# Antibody replacements against a Pseudovibrio monooxygenase family protein

The target is an antibiotic biosynthesis monooxygenase family protein from Pseudovibrio.

Target sequence: MTKQALEVVEFKLKEGANRDAFMAAAHKTEAFVRGLDGFVNRTLSCSADNTWLDVVEWRDMAAAKEAGKKFMASEHVVEFCSFIDMDSTRMQHLSTHMKM

Starting antibody Fv, with VH and VL each numbered sequentially: VH: QVQLQQSDAELVKPGASVKISCKASGYTSPVNIWHWAKQKPEQGLEWIGYINADYGLTKYNEKFKGKATLTADKSSSTAYMQLNSLTSEDSAVYFCKRGLLGHWGQGTTLTVSS VL: DIQMTQSPASLSVSVGETVTITCRASENIEEALAWYQQKQGKSPQLLVYAADKLADGVPSRFSGSGSGTQYSLKINSLQSEDFGSYYCQHYYMNRYTFGGGTRLEIK

Computed backbone of the complex, before any changes:
Amino acid sequence: MTKQALEVVEFKLKEGANRDAFMAAAHKTEAFVRGLDGFVNRTLSCSADNTWLDVVEWRDMAAAKEAGKKFMASEHVVEFCSFIDMDSTRMQHLSTHMKM
Amino acid sequence: QVQLQQSDAELVKPGASVKISCKASGYTSPVNIWHWAKQKPEQGLEWIGYINADYGLTKYNEKFKGKATLTADKSSSTAYMQLNSLTSEDSAVYFCKRGLLGHWGQGTTLTVSS
Amino acid sequence: DIQMTQSPASLSVSVGETVTITCRASENIEEALAWYQQKQGKSPQLLVYAADKLADGVPSRFSGSGSGTQYSLKINSLQSEDFGSYYCQHYYMNRYTFGGGTRLEIK
Repeated sequence: MTKQALEVVEFKLKEGANRDAFMAAAHKTEAFVRGLDGFVNRTLSCSADNTWLDVVEWRDMAAAKEAGKKFMASEHVVEFCSFIDMDSTRMQHLSTHMKM
Repeated sequence: QVQLQQSDAELVKPGASVKISCKASGYTSPVNIWHWAKQKPEQGLEWIGYINADYGLTKYNEKFKGKATLTADKSSSTAYMQLNSLTSEDSAVYFCKRGLLGHWGQGTTLTVSS
Repeated sequence: DIQMTQSPASLSVSVGETVTITCRASENIEEALAWYQQKQGKSPQLLVYAADKLADGVPSRFSGSGSGTQYSLKINSLQSEDFGSYYCQHYYMNRYTFGGGTRLEIK
């Protein structure tokens, strides 16, 4: 039985980071992330208090882990991360038990 | 072919400031992240920080906050590192690199001597 | 802060031998680890990224391995041009820390 995996990253942007520039950087990662084996879906959201949530769905936990190994090899991913206050970051890998 | 050219070696007095440059040629990539590292004689490498030259966003190793200031000129494809209040502990070779997988520059030797 | 402990600090070996250099991270770094070679008087050159992926142009006698907190660089059948210093560096979660280095010398 293959359960999908979610990679969930919560973060705030660095002081002074421009939101439109951050979104442009996020869009530049699309082709790379979409091309990773096991990619299913990605949703990048922001709360009213400027807390961001990047949720990526993977075919299974193994695919999520393999994709992670390639993440920082992408110059676009490195640029995307340069906007993020990494001290504010919390990351989880979750197994999907129900999806409607 | 991509090449990084760093500024020439510097001999300076304690208390002075110096600005080291790193110029890229042949780059066409839109990603513009520059890293800096320090290496004292017969010692290891220390990461200083990076700058995203497109947006002026920086991250510093805490050890170098207040010591190093990273800037960049996107139009000339040049990154800069200024080192302030120099002491003999700042005597080292300093390297720059563009991108995660990019080549390091040739290094700039800084000698702080009274 | 993630500490990187690299060992050994130095090795004296002969051409043709196989060597292994290790790095230990104080936390799980999810294979976000690079290995660099630095020859005397030169800048560092990337050998391995993502723990086990060879950079373009790097000879197959080099290999990286490891996961979690333990990582290794192996050099099979050492060549004369392989002498110099070796450094690991983690880049986990957009942080960057070098290990202390390993000096590889001719015996």

All structures and binding effects described here are computed predictions, and none has been measured.

## 1. What does VL Y96G do?

VL Y96, in CDR-L3, only grazes the target's V78. With the replacement, predicted binding is essentially unchanged, so the starting design remains the incumbent, the best design so far. Glycine makes no lasting target contact, and VL N94 stops packing on target M86. The tyrosine ring apparently contributes little to this interface.

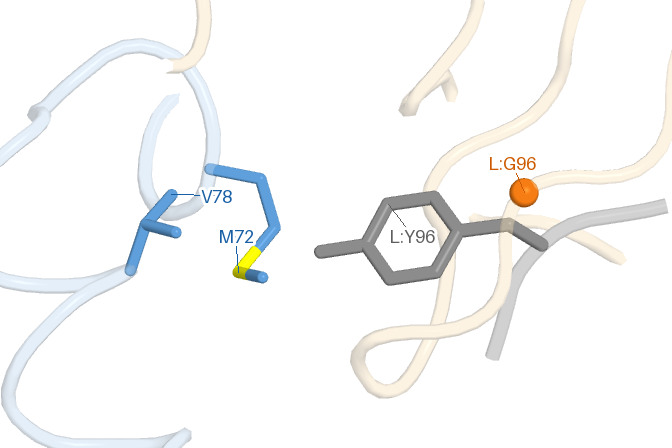
VL Y96G near target M72 and V78, with the old side chain in gray, the new one in orange and target residues in blue. Each close-up shows one of several predicted models, with close polar atoms joined by dashes; a bond that most other predictions lack is treated as absent in the text.

## 2. How does VH G99T fare?

VH G99, in CDR-H3, makes marginal contact with target E75. The replacement is favored by the calculation and joins the incumbent. Threonine's contact with E75 is just as faint, but the neighbors rearrange: VH L101 takes over target A73 from VH L100 and VL Y49, and VH L100 also leaves target V78. A branched residue in place of flexible glycine may help set the loop's shape.

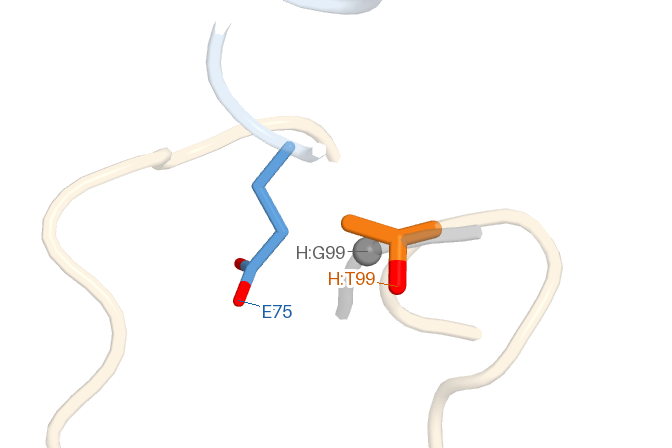
VH G99T beside target E75.

## 3. What happens with VH P30D?

In the incumbent, VH P30 of CDR-H1 just brushes target H76. The replacement is predicted to strengthen binding and is carried forward. Aspartate forms a salt bridge with target K28 and a hydrogen bond with H76, while VL K53 and VL N94 gain packing on target K70 and C81, respectively. The likely benefit is a carboxylate that engages two polar helix residues, which proline's hydrocarbon ring cannot do.

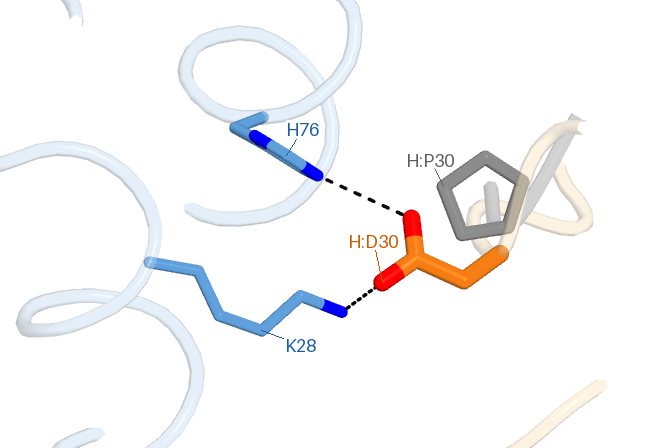
VH P30D with target K28 and H76.

## 4. How does the interface respond to VH V31N?

VH V31, also in CDR-H1, packs against target E75, H76 and E79. Predicted binding is sharply reduced, and valine stays. Asparagine hydrogen-bonds to the backbone of E75 and still rests on E79, but no longer packs on H76. VH D30 also loses its salt bridge to target K28, and VH L57 leaves target A17. Despite its polar surroundings, this spot seems to need a compact nonpolar group, and a new hydrogen bond is poor compensation.

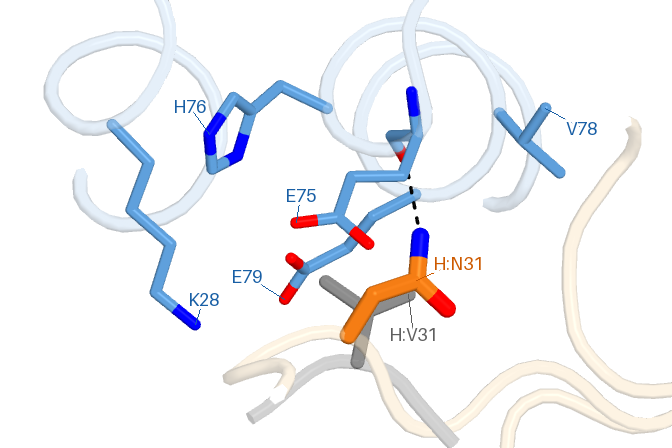
VH V31N among target K28, E75, H76, V78 and E79.

## 5. What is the effect of VH S29H?

VH S29, in CDR-H1, hydrogen-bonds to target E75. The histidine variant is expected to be a weaker binder and is set aside. Histidine finds no stable partner, VH D30 loses its bonds to both target K28 and H76, and the salt bridge from VL K53 to target E66 disappears. Serine's small hydroxyl probably holds the loop in a position that the bulkier ring cannot maintain.

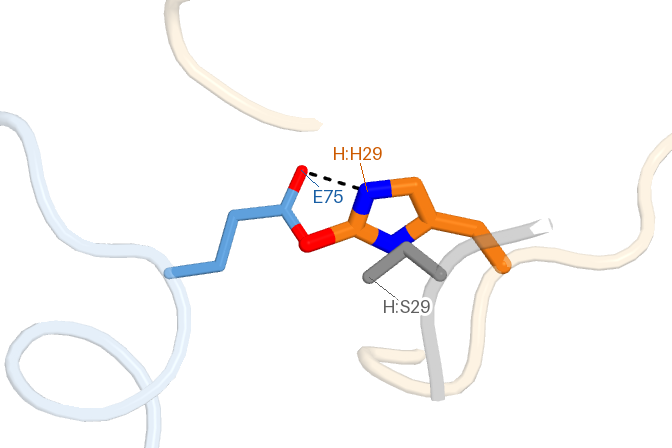
VH S29H near target E75.

## 6. What comes of VH N52D?

VH N52, in CDR-H2, makes a hydrogen bond to target S82. The replacement is disfavored by the calculation, leaving the incumbent in place. Aspartate gives up that bond and lies against target E79, an acid that already has VH D54 nearby. VH D30 trades its salt bridge and H76 bond for a backbone hydrogen bond and packing with target K28, and VH Y50 loses its bond to target K14. Repulsion between the acids plausibly shifts the binder.

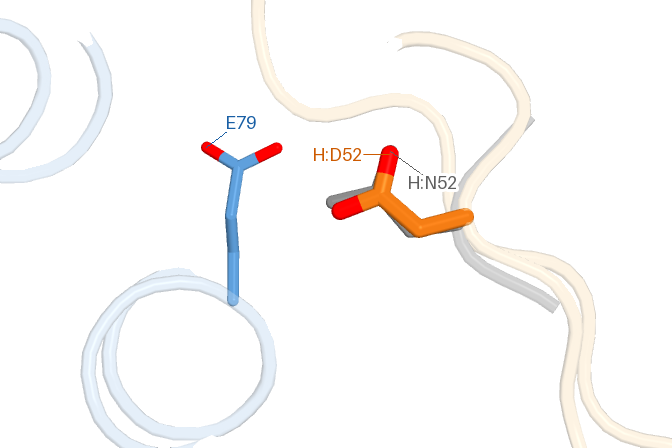
VH N52D near target E79, with the old binder superimposed on the new pose.

## 7. What does VH D30G do?

VH D30 holds target K28 by a salt bridge and H76 by a hydrogen bond. Glycine is predicted to diminish binding greatly, so aspartate is retained. Both bonds go, leaving only a glancing contact with target E75. VH S29 and VH T99 lose their contacts with E75, and VH I33 comes off target E79. Losses this widespread suggest that glycine both removes an anchor and loosens CDR-H1.

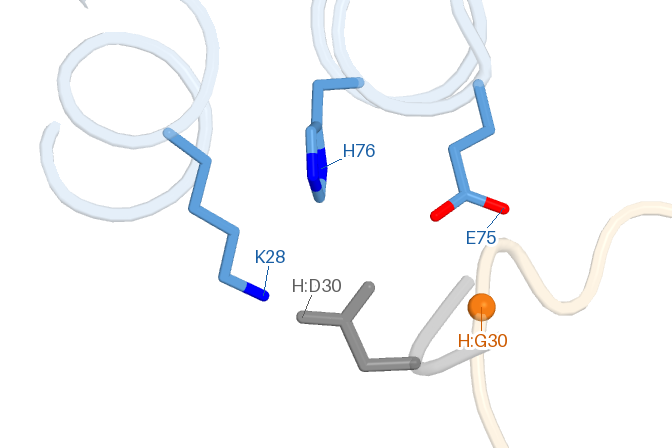
VH D30G with target K28, E75 and H76.

## 8. How does VL D52N play out?

VL D52, in CDR-L2, sits at the edge of contact with target K69. Predicted binding is reduced, and the replacement is dropped. Asparagine has no persistent contact, and neighboring VL K53 loses its salt bridge to target E66 and its packing on K70, although VL N94 gains target M72. A negative charge near the target's two lysines may help position this loop even without a salt bridge of its own.

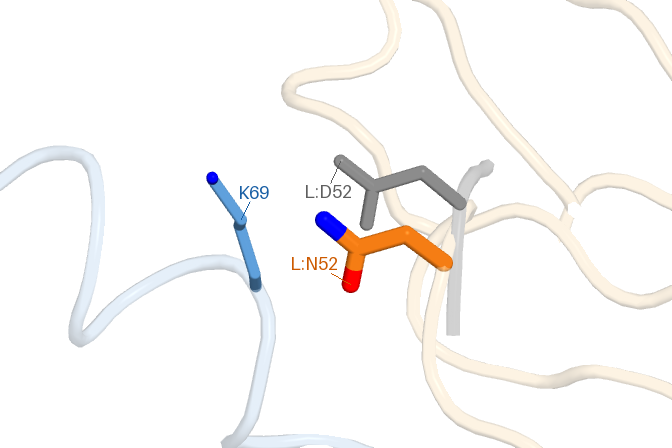
VL D52N near target K69.

## 9. What happens with VL E31A?

VL E31, in CDR-L1, packs on target K69. Alanine leaves predicted binding about where it was, and the incumbent stands. The smaller residue still packs on K69. Elsewhere, VL N94 gains target M72 but loses its hydrogen bond to the backbone of target C81, and VH L101 leaves target A73. The glutamate's charge seems dispensable, so opposite charges in contact need not add much.

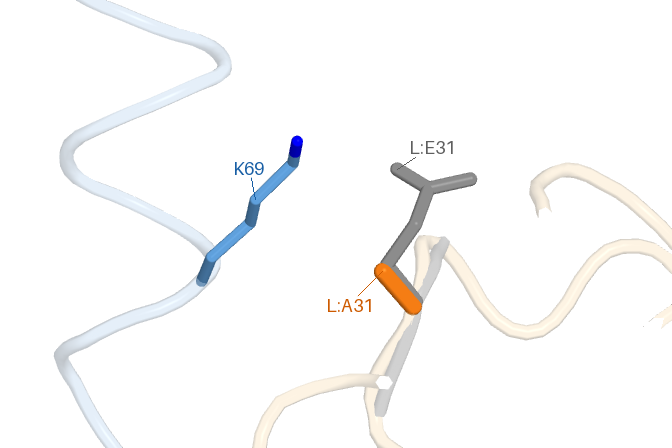
VL E31A against target K69.

## 10. How does VL N94F fare?

VL N94, in CDR-L3, hydrogen-bonds to the backbone of target C81 and packs on C81 and M86. The calculation shows no clear preference, so phenylalanine is not adopted. Its ring packs on target M72, V78, C81 and M86, and VH K59 gains a salt bridge to target D87, but the backbone bond is gone. An aromatic ring suits these nonpolar neighbors chemically, yet the wider contact brings no predicted gain.

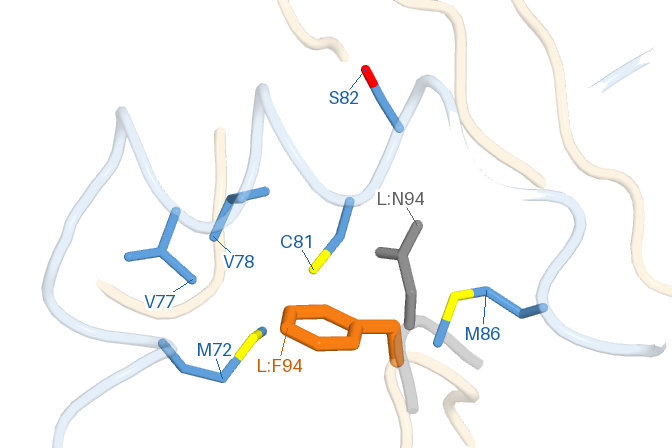
VL N94F among target M72, V77, V78, C81, S82 and M86.

## 11. What is the effect of VH D30N?

VH D30 pairs with target K28 and H76, and asparagine is its uncharged counterpart of similar size. The replacement is predicted to weaken binding and is not kept. Asparagine makes neither bond and only skims target E79. With aspartate outperforming proline, glycine and now asparagine, the negative charge itself appears to matter.

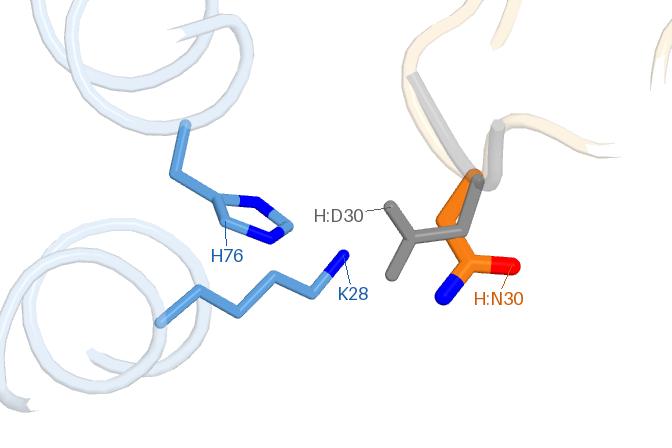
VH D30N with target K28 and H76.

## 12. What comes of VL Y91R?

VL Y91, in CDR-L3, packs on target M72. Predicted binding is roughly unchanged, and tyrosine stays. Arginine scarcely reaches M72, while VH L100 and VH L101 gain backbone hydrogen bonds to target E75. Against that, VH S29 loses its bond to E75, VH L101 leaves target A73, and VL A50 leaves target K69. The gains and losses may simply cancel.

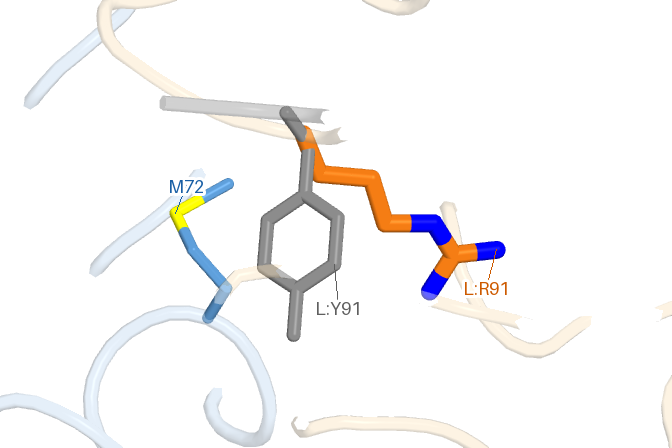
VL Y91R beside target M72.

## 13. What does VL N94G do?

The incumbent's VL N94 packs on target C81 and M86 and bonds to the C81 backbone. The glycine variant is expected to be a stronger binder and becomes the incumbent. Glycine retains only a faint touch on M86, and VH K59 forms a salt bridge with target D87. That bridge also appeared with phenylalanine, without a predicted benefit, so the contacts do not explain this result.

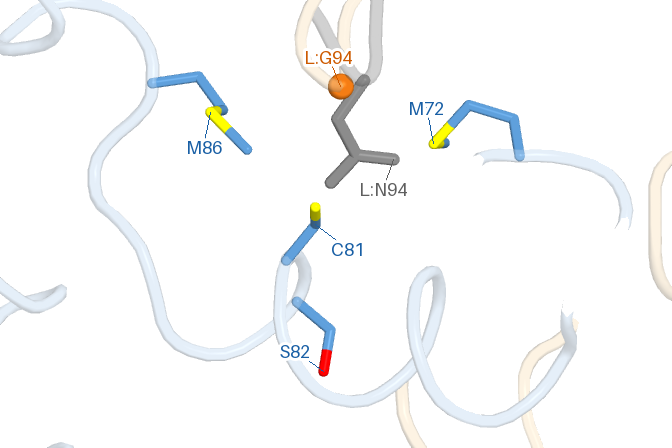
VL N94G near target M72, C81, S82 and M86.

## 14. How does the interface respond to VL G94E?

VL G94 is only lightly in contact with target M86. Glutamate is predicted to boost binding and is carried forward. It packs on M86, and VH T99 gains a hydrogen bond to target E75, while the bridge from VH K59 to target D87 is lost. Packing on M86 cannot be the whole reason, since asparagine and phenylalanine do that too. The benefit may be indirect, through a fit that lets VH T99 make its bond.

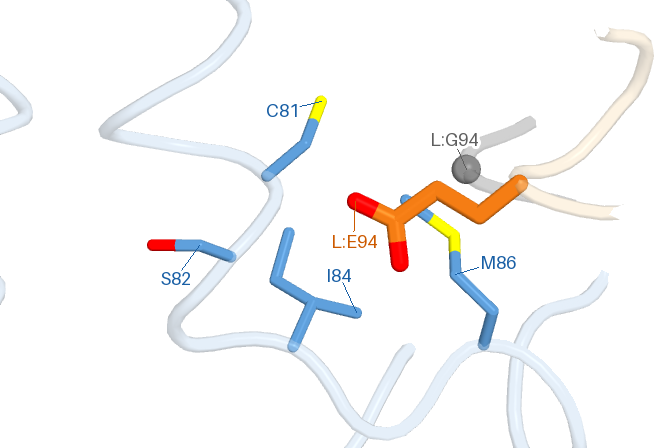
VL G94E near target C81, S82, I84 and M86.

## 15. What happens with VH T99G?

VH T99 now both hydrogen-bonds to target E75 and packs against it. Returning to glycine is disfavored by the calculation, so threonine remains. Glycine has no sustained target contact, though VH L100 regains target V78. Threonine is thus preferred in two backgrounds. Its hydroxyl suits E75, but it also helped before that bond appeared, so loop shape probably contributes as well.

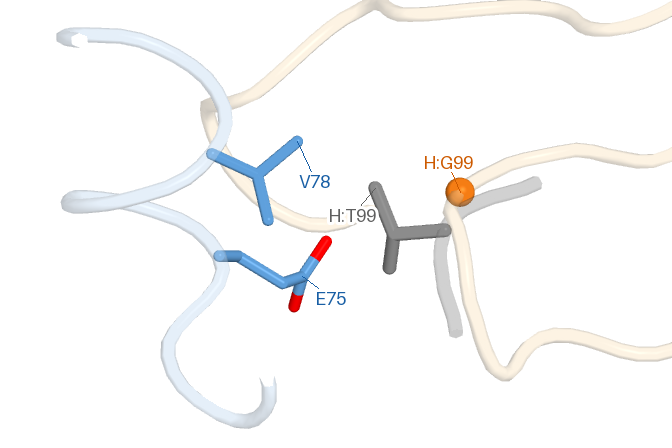
VH T99G with target E75 and V78.

## 16. How does VL Y96R fare?

In the incumbent, VL Y96 grazes target M72. With arginine, predicted binding is reduced, and the replacement is discarded. Arginine makes only slight contact with target M72 and V78. VH L100 moves from M72 to target A73, VH T99 loses its bond to target E75, and VH L57 leaves target K14. Glycine was tolerated here in the starting design, so the likely problem is a long, charged side chain beside a nonpolar patch, more than the missing ring.

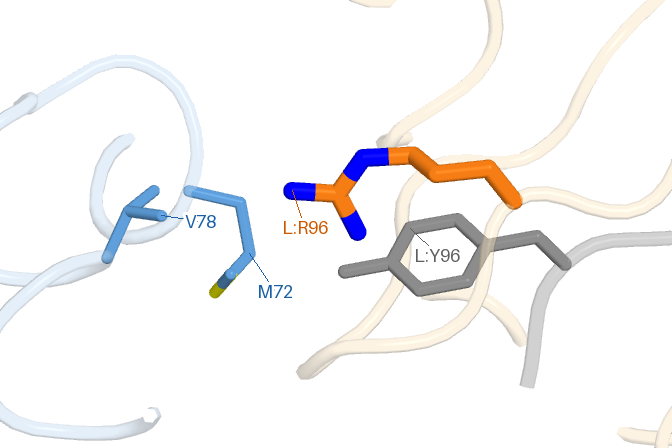
VL Y96R near target M72 and V78.

## What this target wants from a binder

The best design comes from trial 14 and carries VH P30D, VH G99T and VL N94E, the last reached by way of glycine. It is expected to be a much stronger binder than the starting design, and its interface is predicted with confidence.

Final sequences: VH: QVQLQQSDAELVKPGASVKISCKASGYTSDVNIWHWAKQKPEQGLEWIGYINADYGLTKYNEKFKGKATLTADKSSSTAYMQLNSLTSEDSAVYFCKRTLLGHWGQGTTLTVSS VL: DIQMTQSPASLSVSVGETVTITCRASENIEEALAWYQQKQGKSPQLLVYAADKLADGVPSRFSGSGSGTQYSLKINSLQSEDFGSYYCQHYYMERYTFGGGTRLEIK

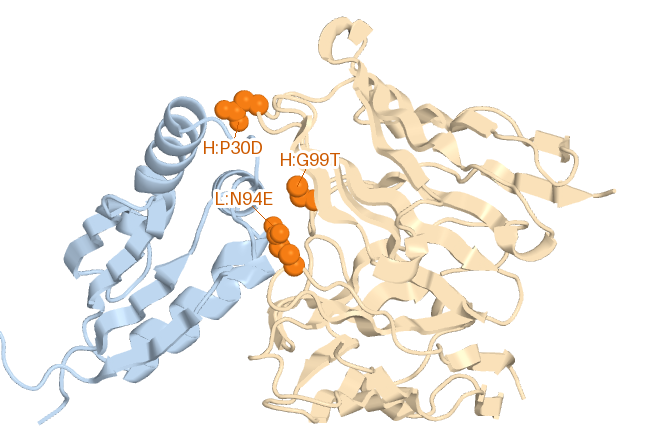
The final complex, with the target in pale blue, the binder in pale orange and side chains that differ from the start as orange spheres.

The predictions favor a close fit of CDR-H1 to the target's helical surface: a small hydroxyl at VH S29 for target E75, a carboxylate at VH D30 for target K28 and H76, and a compact nonpolar VH V31 against target E75, H76 and E79. They also favor threonine at VH 99 beside E75, a neutral amide at VH 52 for target S82, and an acid at VL 52 near target K69. Glutamate does best among the residues tried at VL 94, beside target M86, for reasons that remain uncertain.

Other modelled contacts were never tested by replacement. VH Y55 and VH L57 cover target F83, VH Y50 and VH T58 bond to target K14, VH I33 rests on target V78 and E79, and VH L100 and VH L101 pack on target M72 and A73.

The calculations disfavor glycine at VH 30 or VH 99, asparagine at VH 30, VH 31 or VL 52, a ring as bulky as histidine at VH 29, another acid beside target E79, and arginine at VL 96. They tolerate alanine at VL 31, arginine at VL 91 and glycine at VL 96, though none improves predicted binding.